# Recognizing a charged and aromatic surface on a PadR regulator

A surface that mixes long basic side chains with aromatic rings poses a double problem. A binder must answer charges that water already solvates well, while fitting nonpolar groups against the rings between them. The target here, a PadR family transcriptional regulator from Planctomycetota, offers such a surface to a 90-residue minibinder.

Target sequence: MYQRGLRDRDACMRNAIVTAKADWIRATLEPVILETIAGGATYGYDIARAIQVASDGRLLAQEGTLYPALHRLEKRGYLRATWKLSPEGRRRKHYALTAAGRRQLETVREEWASFSRAVNQILGTVHVGIVST

Starting binder sequence: MLEEIMEEVMDELEMSEEDREYFRERAEDAKKDIEEAYRIYEENKADGPEAYHEKLMEYFKELEKKYGPKAYEFFMLAWSIYKERMEALQ

This is the structural model for those sequences.
């Protein structure tokens, strides 16, 4: 595969919505879910929509990844779920953070801030001569 | 199709060789359970995503009794890929 074709398309991609790689979504999805539930989203479909809106479409939590992540967070004790009736009379799984979930959210916020700052110091905004100072 | 989907799911989930072999030994049953998930989706899709997700969550939680704790993640992802491919054929 020649890289010339990719470079010819760099200018066109500047105007397109770029979604995150699946590996990165998988690695960050649990913190993102905790944050969106803390912000008021309560049902799985609403959580997915809140993620999409808040990320300007760059994070797409598909059904096959979102619901397993909710399930894992519940099993770990970070979420509790109750079944509530929709206006149409159907059961919907309502999620809320537990006390442990709120503590975990604070932990992951701090970890992400540190990690992202370190990565950004290297990628694109950091001069190679950091070591020489 | 379903065999390929199952292998894709195993790769995506980075399953151990032991877990891969467990599901491969049960592949005929697993394929039927993926097809059943699709039938549940089809029966409820007119009522919207909350309706069919409710039924699927219950179903995949029951599959944990049959296949163990990795079943929920395995079958939810497998079903979602299968759904996309079935809808693309239309």
């Amino acid at each position: 595969m020649y890289q010339r074709g990719l470079r010819d398309r760099d200018a066109c991609m500047r105007n397109a919505i770029v979604t995150a790689k699946a590996d990165w979504i998988r690695a960050t999805l649990e913190p993102v879910i905790l944050e969106t539930i803390a912000g008021g989203a309560t049902y799985g479909y609403d959580i997915a929509r809140a993620i999409q809106v808040a990320s300007d479409g760059r994070l797409l939590a598909q059904e096959g990844t979102l619901y397993p992540a909710l399930h894992r967070l519940e099993k770990r004790g970070y979420l509790r779920a109750t079944w509530k009736l929709s206006p149409e009379g159907r059961r919907r799984k309502h999620y809320a953070l537990t006390a442990a979930g709120r503590r975990q959210l604070e932990t992951v916020r701090e970890e992400w801030a540190s990690f992202s700052r370190a990565v950004n110091q290297i990628l694109g905004t950091v001069h190679v001569g950091i070591v020489s100072t | 199709m379903l065999e390929e989907i199952m292998e894709e799911v195993m790769d995506e989930l980075e399953m151990s060789e032991e877990d891969r072999e467990y599901f491969r030994e049960r592949a005929e049953d697993a394929k039927k359970d993926i097809e059943e998930a699709y039938r549940i989706y089809e029966e409820n899709k007119a009522d919207g995503p909350e309706a069919y997700h409710e039924k699927l969550m219950e179903y995949f939680k029951e599959l944990e009794k049959k296949y163990g704790p990795k079943a929920y993640e395995f079958f939810m992802l497998a079903w979602s890929i299968y759904k996309e491919r079935m809808e693309a054929l239309q």

All structures and effects on binding described here are computed, not measured.

The target's helices present Y45, Y67, P68, H71, R72 and K75, its strands present W83 and the basic run from R90 to K93, and a loop supplies E63 and G64. The binder meets them mainly with helices 3 and 4. Each design mutates the reference, meaning the best binder so far, and is compared with it.

## 1. P49A+E54F

Mutant P49A+E54F has diminished predicted binding. In the reference, the binder's P49, in helix 3, rests on target Y45, while its E54 lies against target W83 and R91 and forms a salt bridge with that arginine. Phenylalanine could suit a tryptophan neighbour but cannot supply a countercharge. The mutant has no reliable modelled placement, and either change could be responsible.

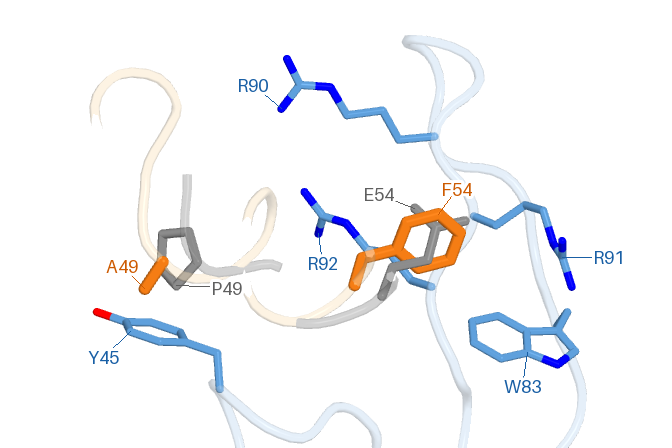
P49A+E54F near target Y45, W83 and R90 to R92, with old side chains gray, new ones orange and target residues blue. Throughout, dashed lines are the polar contacts of just the one model drawn; only those that persist from model to model count as bonds in the text.

## 2. H53E

If we introduce H53E, we see looser predicted binding. The binder's H53, in helix 3, contacts target E63 and Y67 and hydrogen-bonds to both. Glutamate would bring a negative charge beside E63. Repulsion is plausible, although the mutant's position is too uncertain to show it.

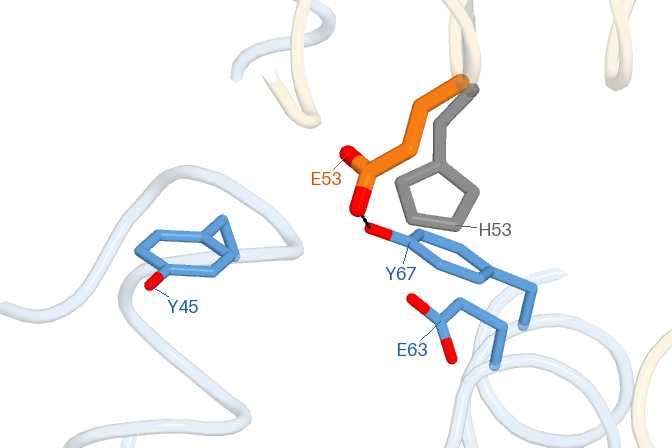
H53E with target Y45, E63 and Y67.

## 3. A51G

In the A51G variant, predicted recognition of the target is about equal to that of the reference. The binder's A51, in helix 3, leans on target R90, which glycine only grazes. Elsewhere, binder E50 no longer sits near the like charge of target D46. The methyl group seems dispensable, but the reference is unchanged.

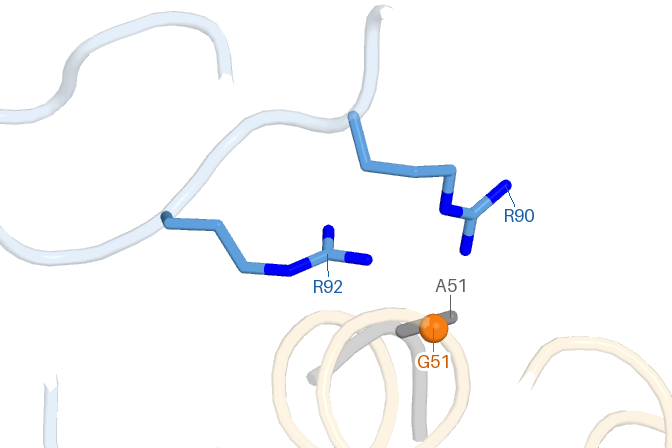
A51G with target R90 and R92.

## 4. S80R

Mutant S80R shows weakened binding in the prediction. The binder's small S80, in helix 4, just brushes target G64. Arginine may be too long for a spot facing the loop backbone, but no dependable complex emerges to confirm crowding.

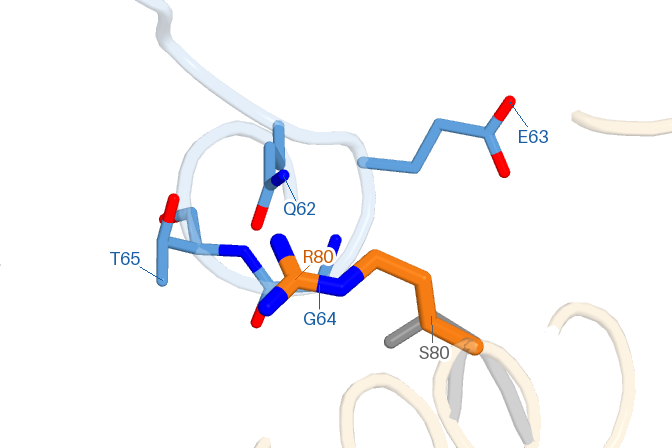
S80R laid onto the earlier pose, beside target Q62, E63, G64 and T65.

## 5. Y52N

With Y52N, we can expect looser binding. The binder's Y52 reaches from helix 3 to hydrogen-bond with target E63. Asparagine can also donate a hydrogen bond, but it is much shorter and lacks the ring. Lost reach or poorer packing within the binder could be the cause; the model cannot place this mutant with certainty.

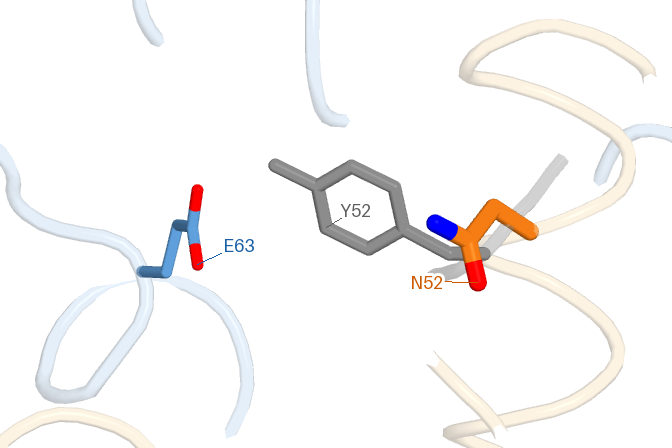
Y52N laid onto the earlier pose, beside target E63.

## 6. H53V

In the H53V variant, modelled recognition roughly matches the reference, which is retained. Valine keeps the contact with target Y67 but gives up histidine's hydrogen bonds and its contact with target E63. The salt bridge from binder E12 to target R26 also disappears, as does the close approach of binder E50 to target D46. A compact, neutral side chain apparently suffices here.

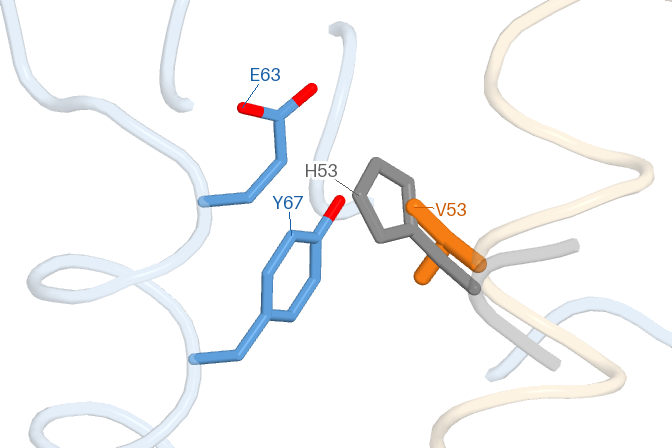
H53V with target E63 and Y67.

## 7. K61E

Mutant K61E has greatly enhanced predicted binding and becomes the reference. The binder's K61, in helix 3, has no lasting contact with the target, whereas glutamate forms a salt bridge with target K93. Turning a like charge into a partner probably outweighs the new proximity to target E74.

Other contacts along the helix adjust. Binder E50 settles against target Y45 and away from D46, and binder E54 gains contact with target R92 and a hydrogen bond to the K93 backbone. Binder D47 lets go of target R90.

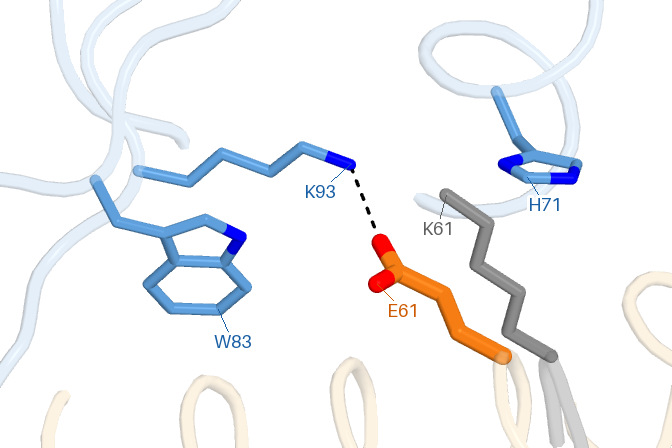
K61E with target H71, W83 and K93.

## 8. H53Y

Introducing H53Y gives looser predicted binding. In the new reference, binder H53 touches target E63 and Y67 and hydrogen-bonds to Y67. Tyrosine touches both, extends to target Y45 and hydrogen-bonds to E63 instead. The broader contact does not explain the decline, though the larger ring may fit less comfortably.

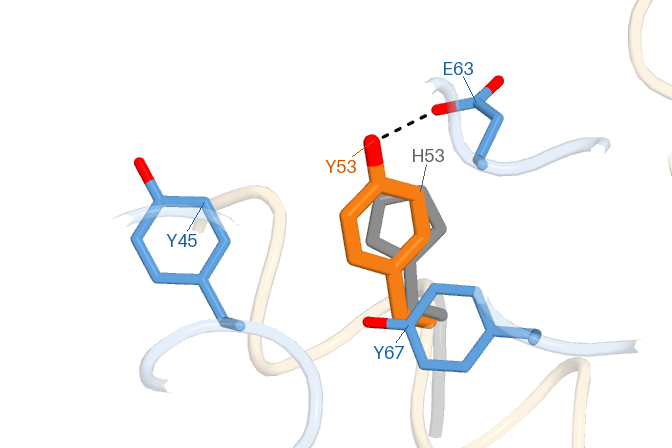
H53Y with target Y45, E63 and Y67.

## 9. E73R

In the E73R variant, predicted recognition is far poorer than in the reference. The binder's E73, in helix 4, lies against target P68 and pairs with target R72. Reversing its charge would turn that attraction into repulsion, a likely reason why no credible bound arrangement is found.

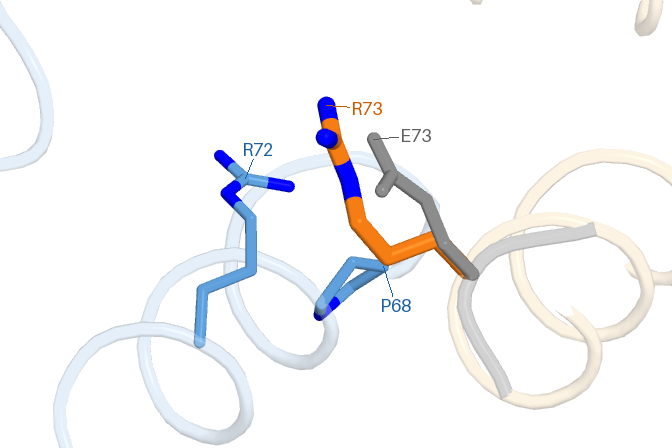
E73R laid onto the earlier pose, beside target P68 and R72.

## 10. Y72K

Mutant Y72K has sharply diminished computed binding. The binder's Y72, in helix 4, fits against target Y67, P68 and H71, while lysine holds none of them. The binder shifts, and its E50 exchanges target Y45 and R92 for W83, K93 and the G44 backbone. Its E12 also loses the salt bridge to target R26. The ring appears to help fix the binder's position in a way that a flexible, charged chain cannot.

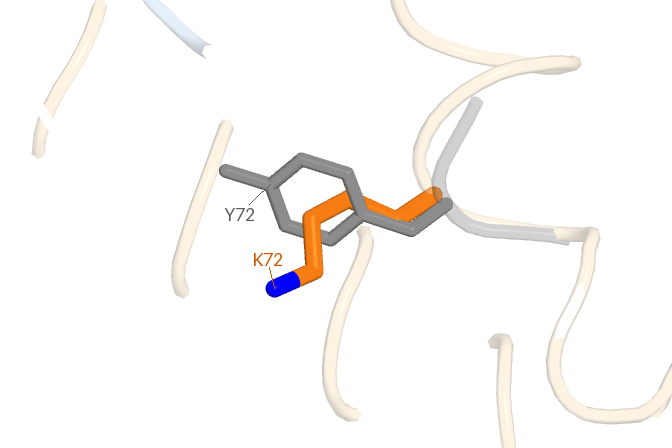
Y72K, with the old binder laid onto the new pose and no target residue close enough to draw.

## 11. H53F

If we introduce H53F, the model gives looser binding. Phenylalanine still contacts target E63 and Y67 but cannot make the hydrogen bond to Y67. Valine lacks that bond too and is tolerated in the starting binder, so its loss is an incomplete explanation. Bulk, which phenylalanine shares with tyrosine, may matter more.

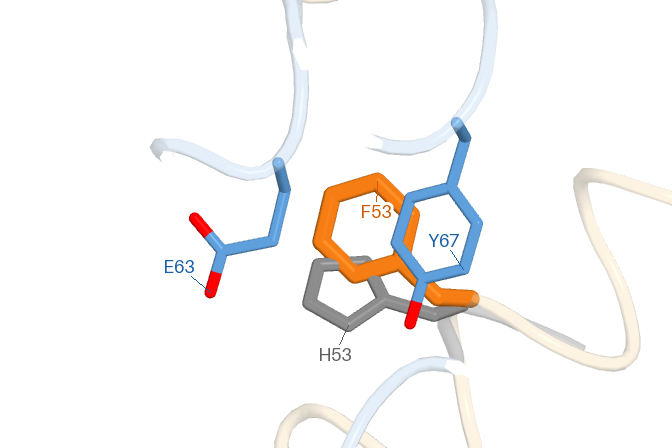
H53F with target E63 and Y67.

## 12. A88R

In the A88R variant, recognition is predicted to stay about level, and the reference stands. Neither side chain engages the target from this position near the end of helix 4, which probably explains the tolerance. Elsewhere, binder E61 and E73 come to rest on target W83 and R72 respectively, while binder E64 eases off target H71.

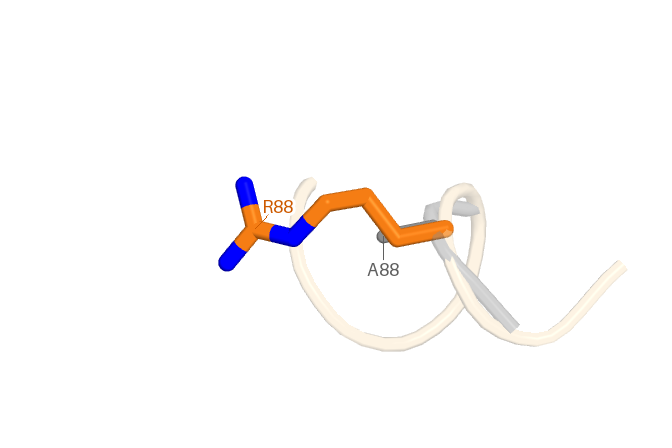
A88R, with the old binder laid onto the new pose and no target residue within drawing range.

## 13. E61Q+K83R

Mutant E61Q+K83R has reduced predicted binding. At binder position 61, glutamine loses the salt bridge to target K93 and only skims K93 and H71. At binder position 83, in helix 4, arginine keeps lysine's salt bridge to target E63. Binder D47 also pairs with target R90 again. The missing charge at 61 is the likelier cause, in line with design 7, but these mutations are not separated.

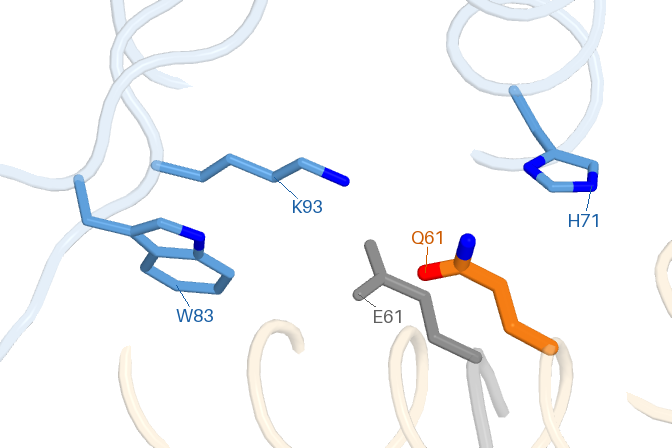
E61Q with target H71, W83 and K93.

## 14. E64P+E84K

With E64P+E84K, the expected result is looser binding. The binder's E64 packs against and hydrogen-bonds to target H71 and forms a salt bridge with target K75. Proline loses these contacts and may also distort helix 3. In helix 4, lysine replaces the unengaged E84 and hydrogen-bonds to target Q62. The binder moves, gaining other polar contacts but losing those of its P49 with target Y45 and its E54 with target R92. Neither mutation can be blamed alone.

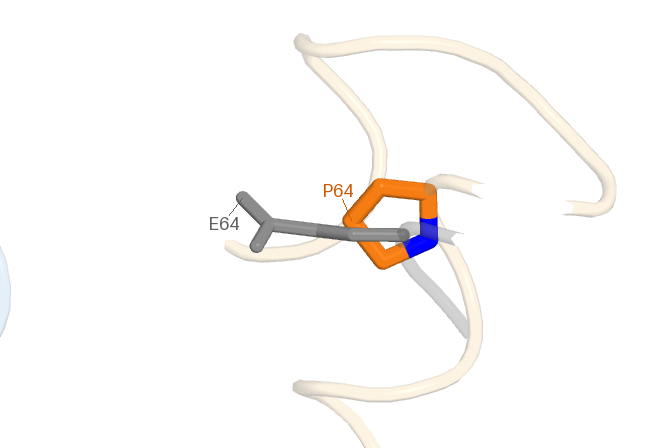
E64P, with the old binder laid onto the new pose and no target residue near enough to show.

## 15. Y72E

In the Y72E variant, modelled recognition is poorer than in the reference. Glutamate abandons target Y67 and P68 and scarcely reaches H71. The binder again shifts, with its P49 and E50 leaving target Y45 and its E14 nearing the like charge of target D23. Since both charges fare badly here, the missing ring seems the common cause.

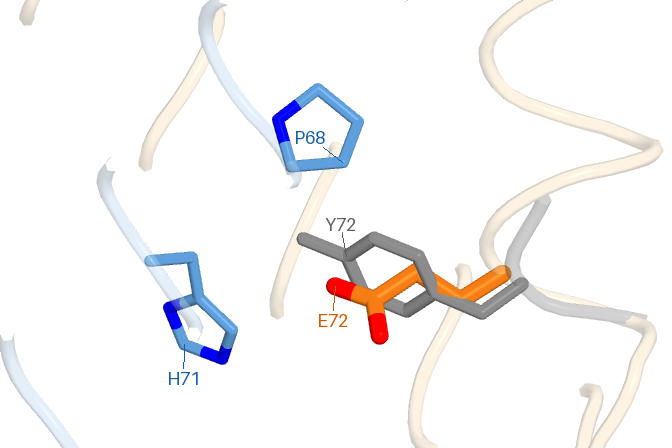
Y72E with target P68 and H71, the old binder laid onto the new pose.

## 16. M76W+E84D

Mutant M76W+E84D has strongly enhanced predicted binding, and both mutations pass into the reference. The binder's M76, in helix 4, touches target Y67 and P68. Tryptophan keeps those contacts and spreads over target E63 and G64, where glycine's lack of a side chain can let a flat ring approach the backbone. Binder position 84 stays clear of the target with either acid. The broad indole is thus the more plausible source of the gain, although it is not tested alone.

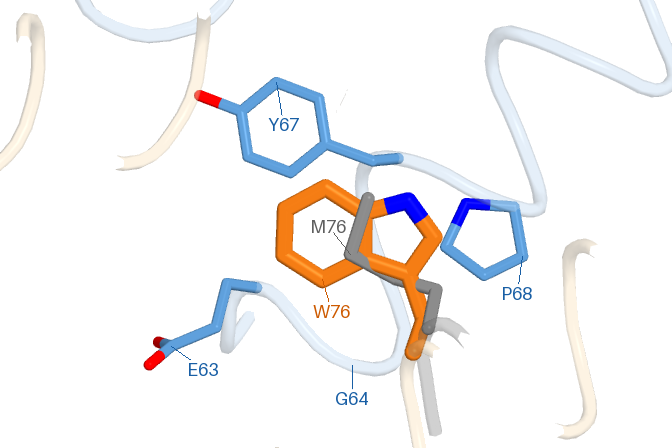
M76W with target E63, G64, Y67 and P68.

## 17. D47K+H53E

Introducing D47K+H53E leads to looser computed binding. The binder's D47, in helix 2, pairs with target R90 in the current reference, and lysine finds no partner. Glutamate at binder position 53 keeps histidine's contacts, including the hydrogen bond to target Y67, but puts its charge beside target E63. Binder E50 and K83 also lose their salt bridges to target R92 and E63. This fits the repulsion suspected in design 2, though D47K may contribute.

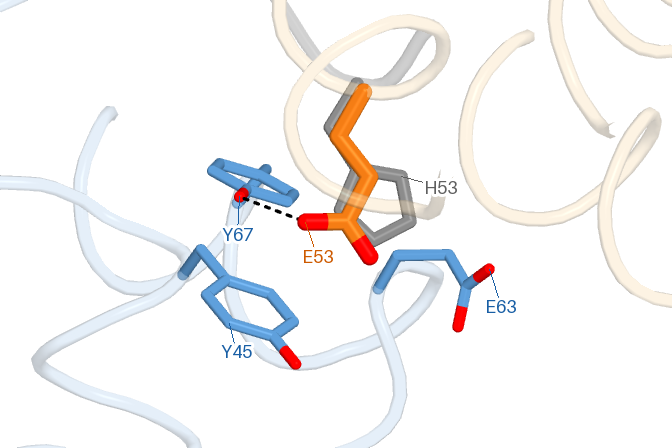
H53E with target Y45, E63 and Y67.

## 18. E64D+E73M

In the E64D+E73M variant, predicted recognition falls far below the reference. At binder position 64, the shorter aspartate keeps the hydrogen bond to target H71 but loses the packing there and the salt bridge to target K75. At binder position 73, methionine still touches target P68 but forfeits salt bridges to target R26 and R72. Reach and charge may both matter, in unknown proportions.

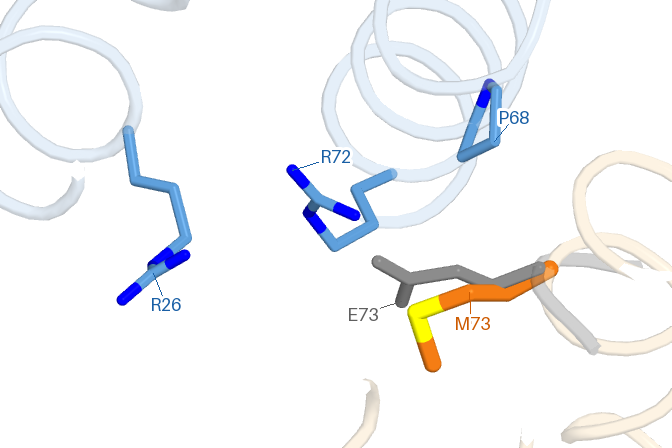
E73M with target R26, P68 and R72.

## 19. Y72F

Mutant Y72F has diminished predicted binding. Phenylalanine keeps tyrosine's contacts with target Y67, P68 and H71, and binder H53 gains a hydrogen bond to target E63. The contacts do not account for the decline. The hydroxyl appears to contribute something beyond the ring, without an evident bond to the target.

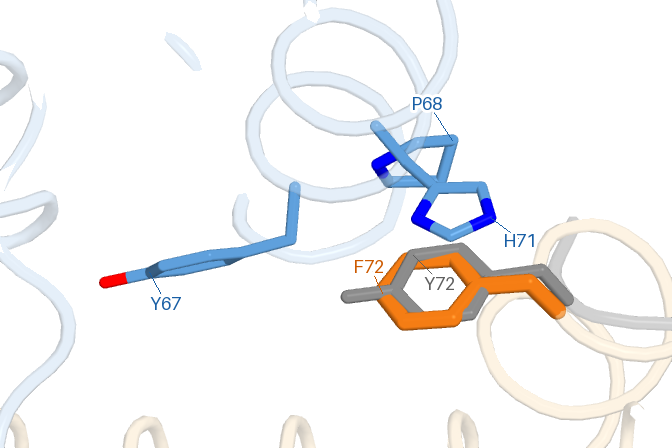
Y72F with target Y67, P68 and H71.

## What the predictions favor

The best binder is design 16, carrying K61E+M76W+E84D. It is predicted to bind far better than the starting binder, with a confidently modelled interface.

Final binder sequence: MLEEIMEEVMDELEMSEEDREYFRERAEDAKKDIEEAYRIYEENKADGPEAYHEKLMEYFEELEKKYGPKAYEFFWLAWSIYKDRMEALQ

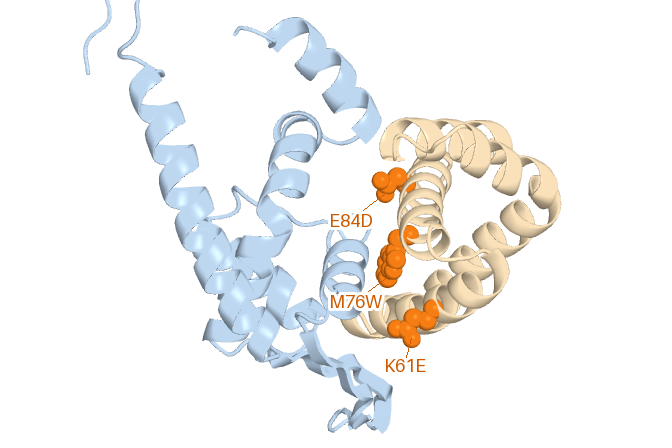
The final complex, with the target pale blue, the binder pale orange and side chains that differ from the start as orange spheres.

The predictions favor acids facing the target's basic residues. Binder E61 pairs with target K93, and binder E73 with target R26 and R72. Binder E64 reaches target H71 and K75, though it is only varied alongside other mutations. Binder D47, E50 and E58 meet target R90, R92 and R91 respectively, while binder E54 hydrogen-bonds to the target's K93 backbone.

Over the target's patch from G64 to H71, the predictions favor broad rings: tyrosine specifically at binder position 72 and, probably, tryptophan at 76. Beside target E63, which pairs with binder K83, they favor a compact, uncharged residue at binder position 53, such as histidine or valine.

The changes they disfavor are positive charge at binder positions 61 and 73, either charge at 72, glutamate or a larger ring at 53, arginine at 80 and asparagine in place of Y52.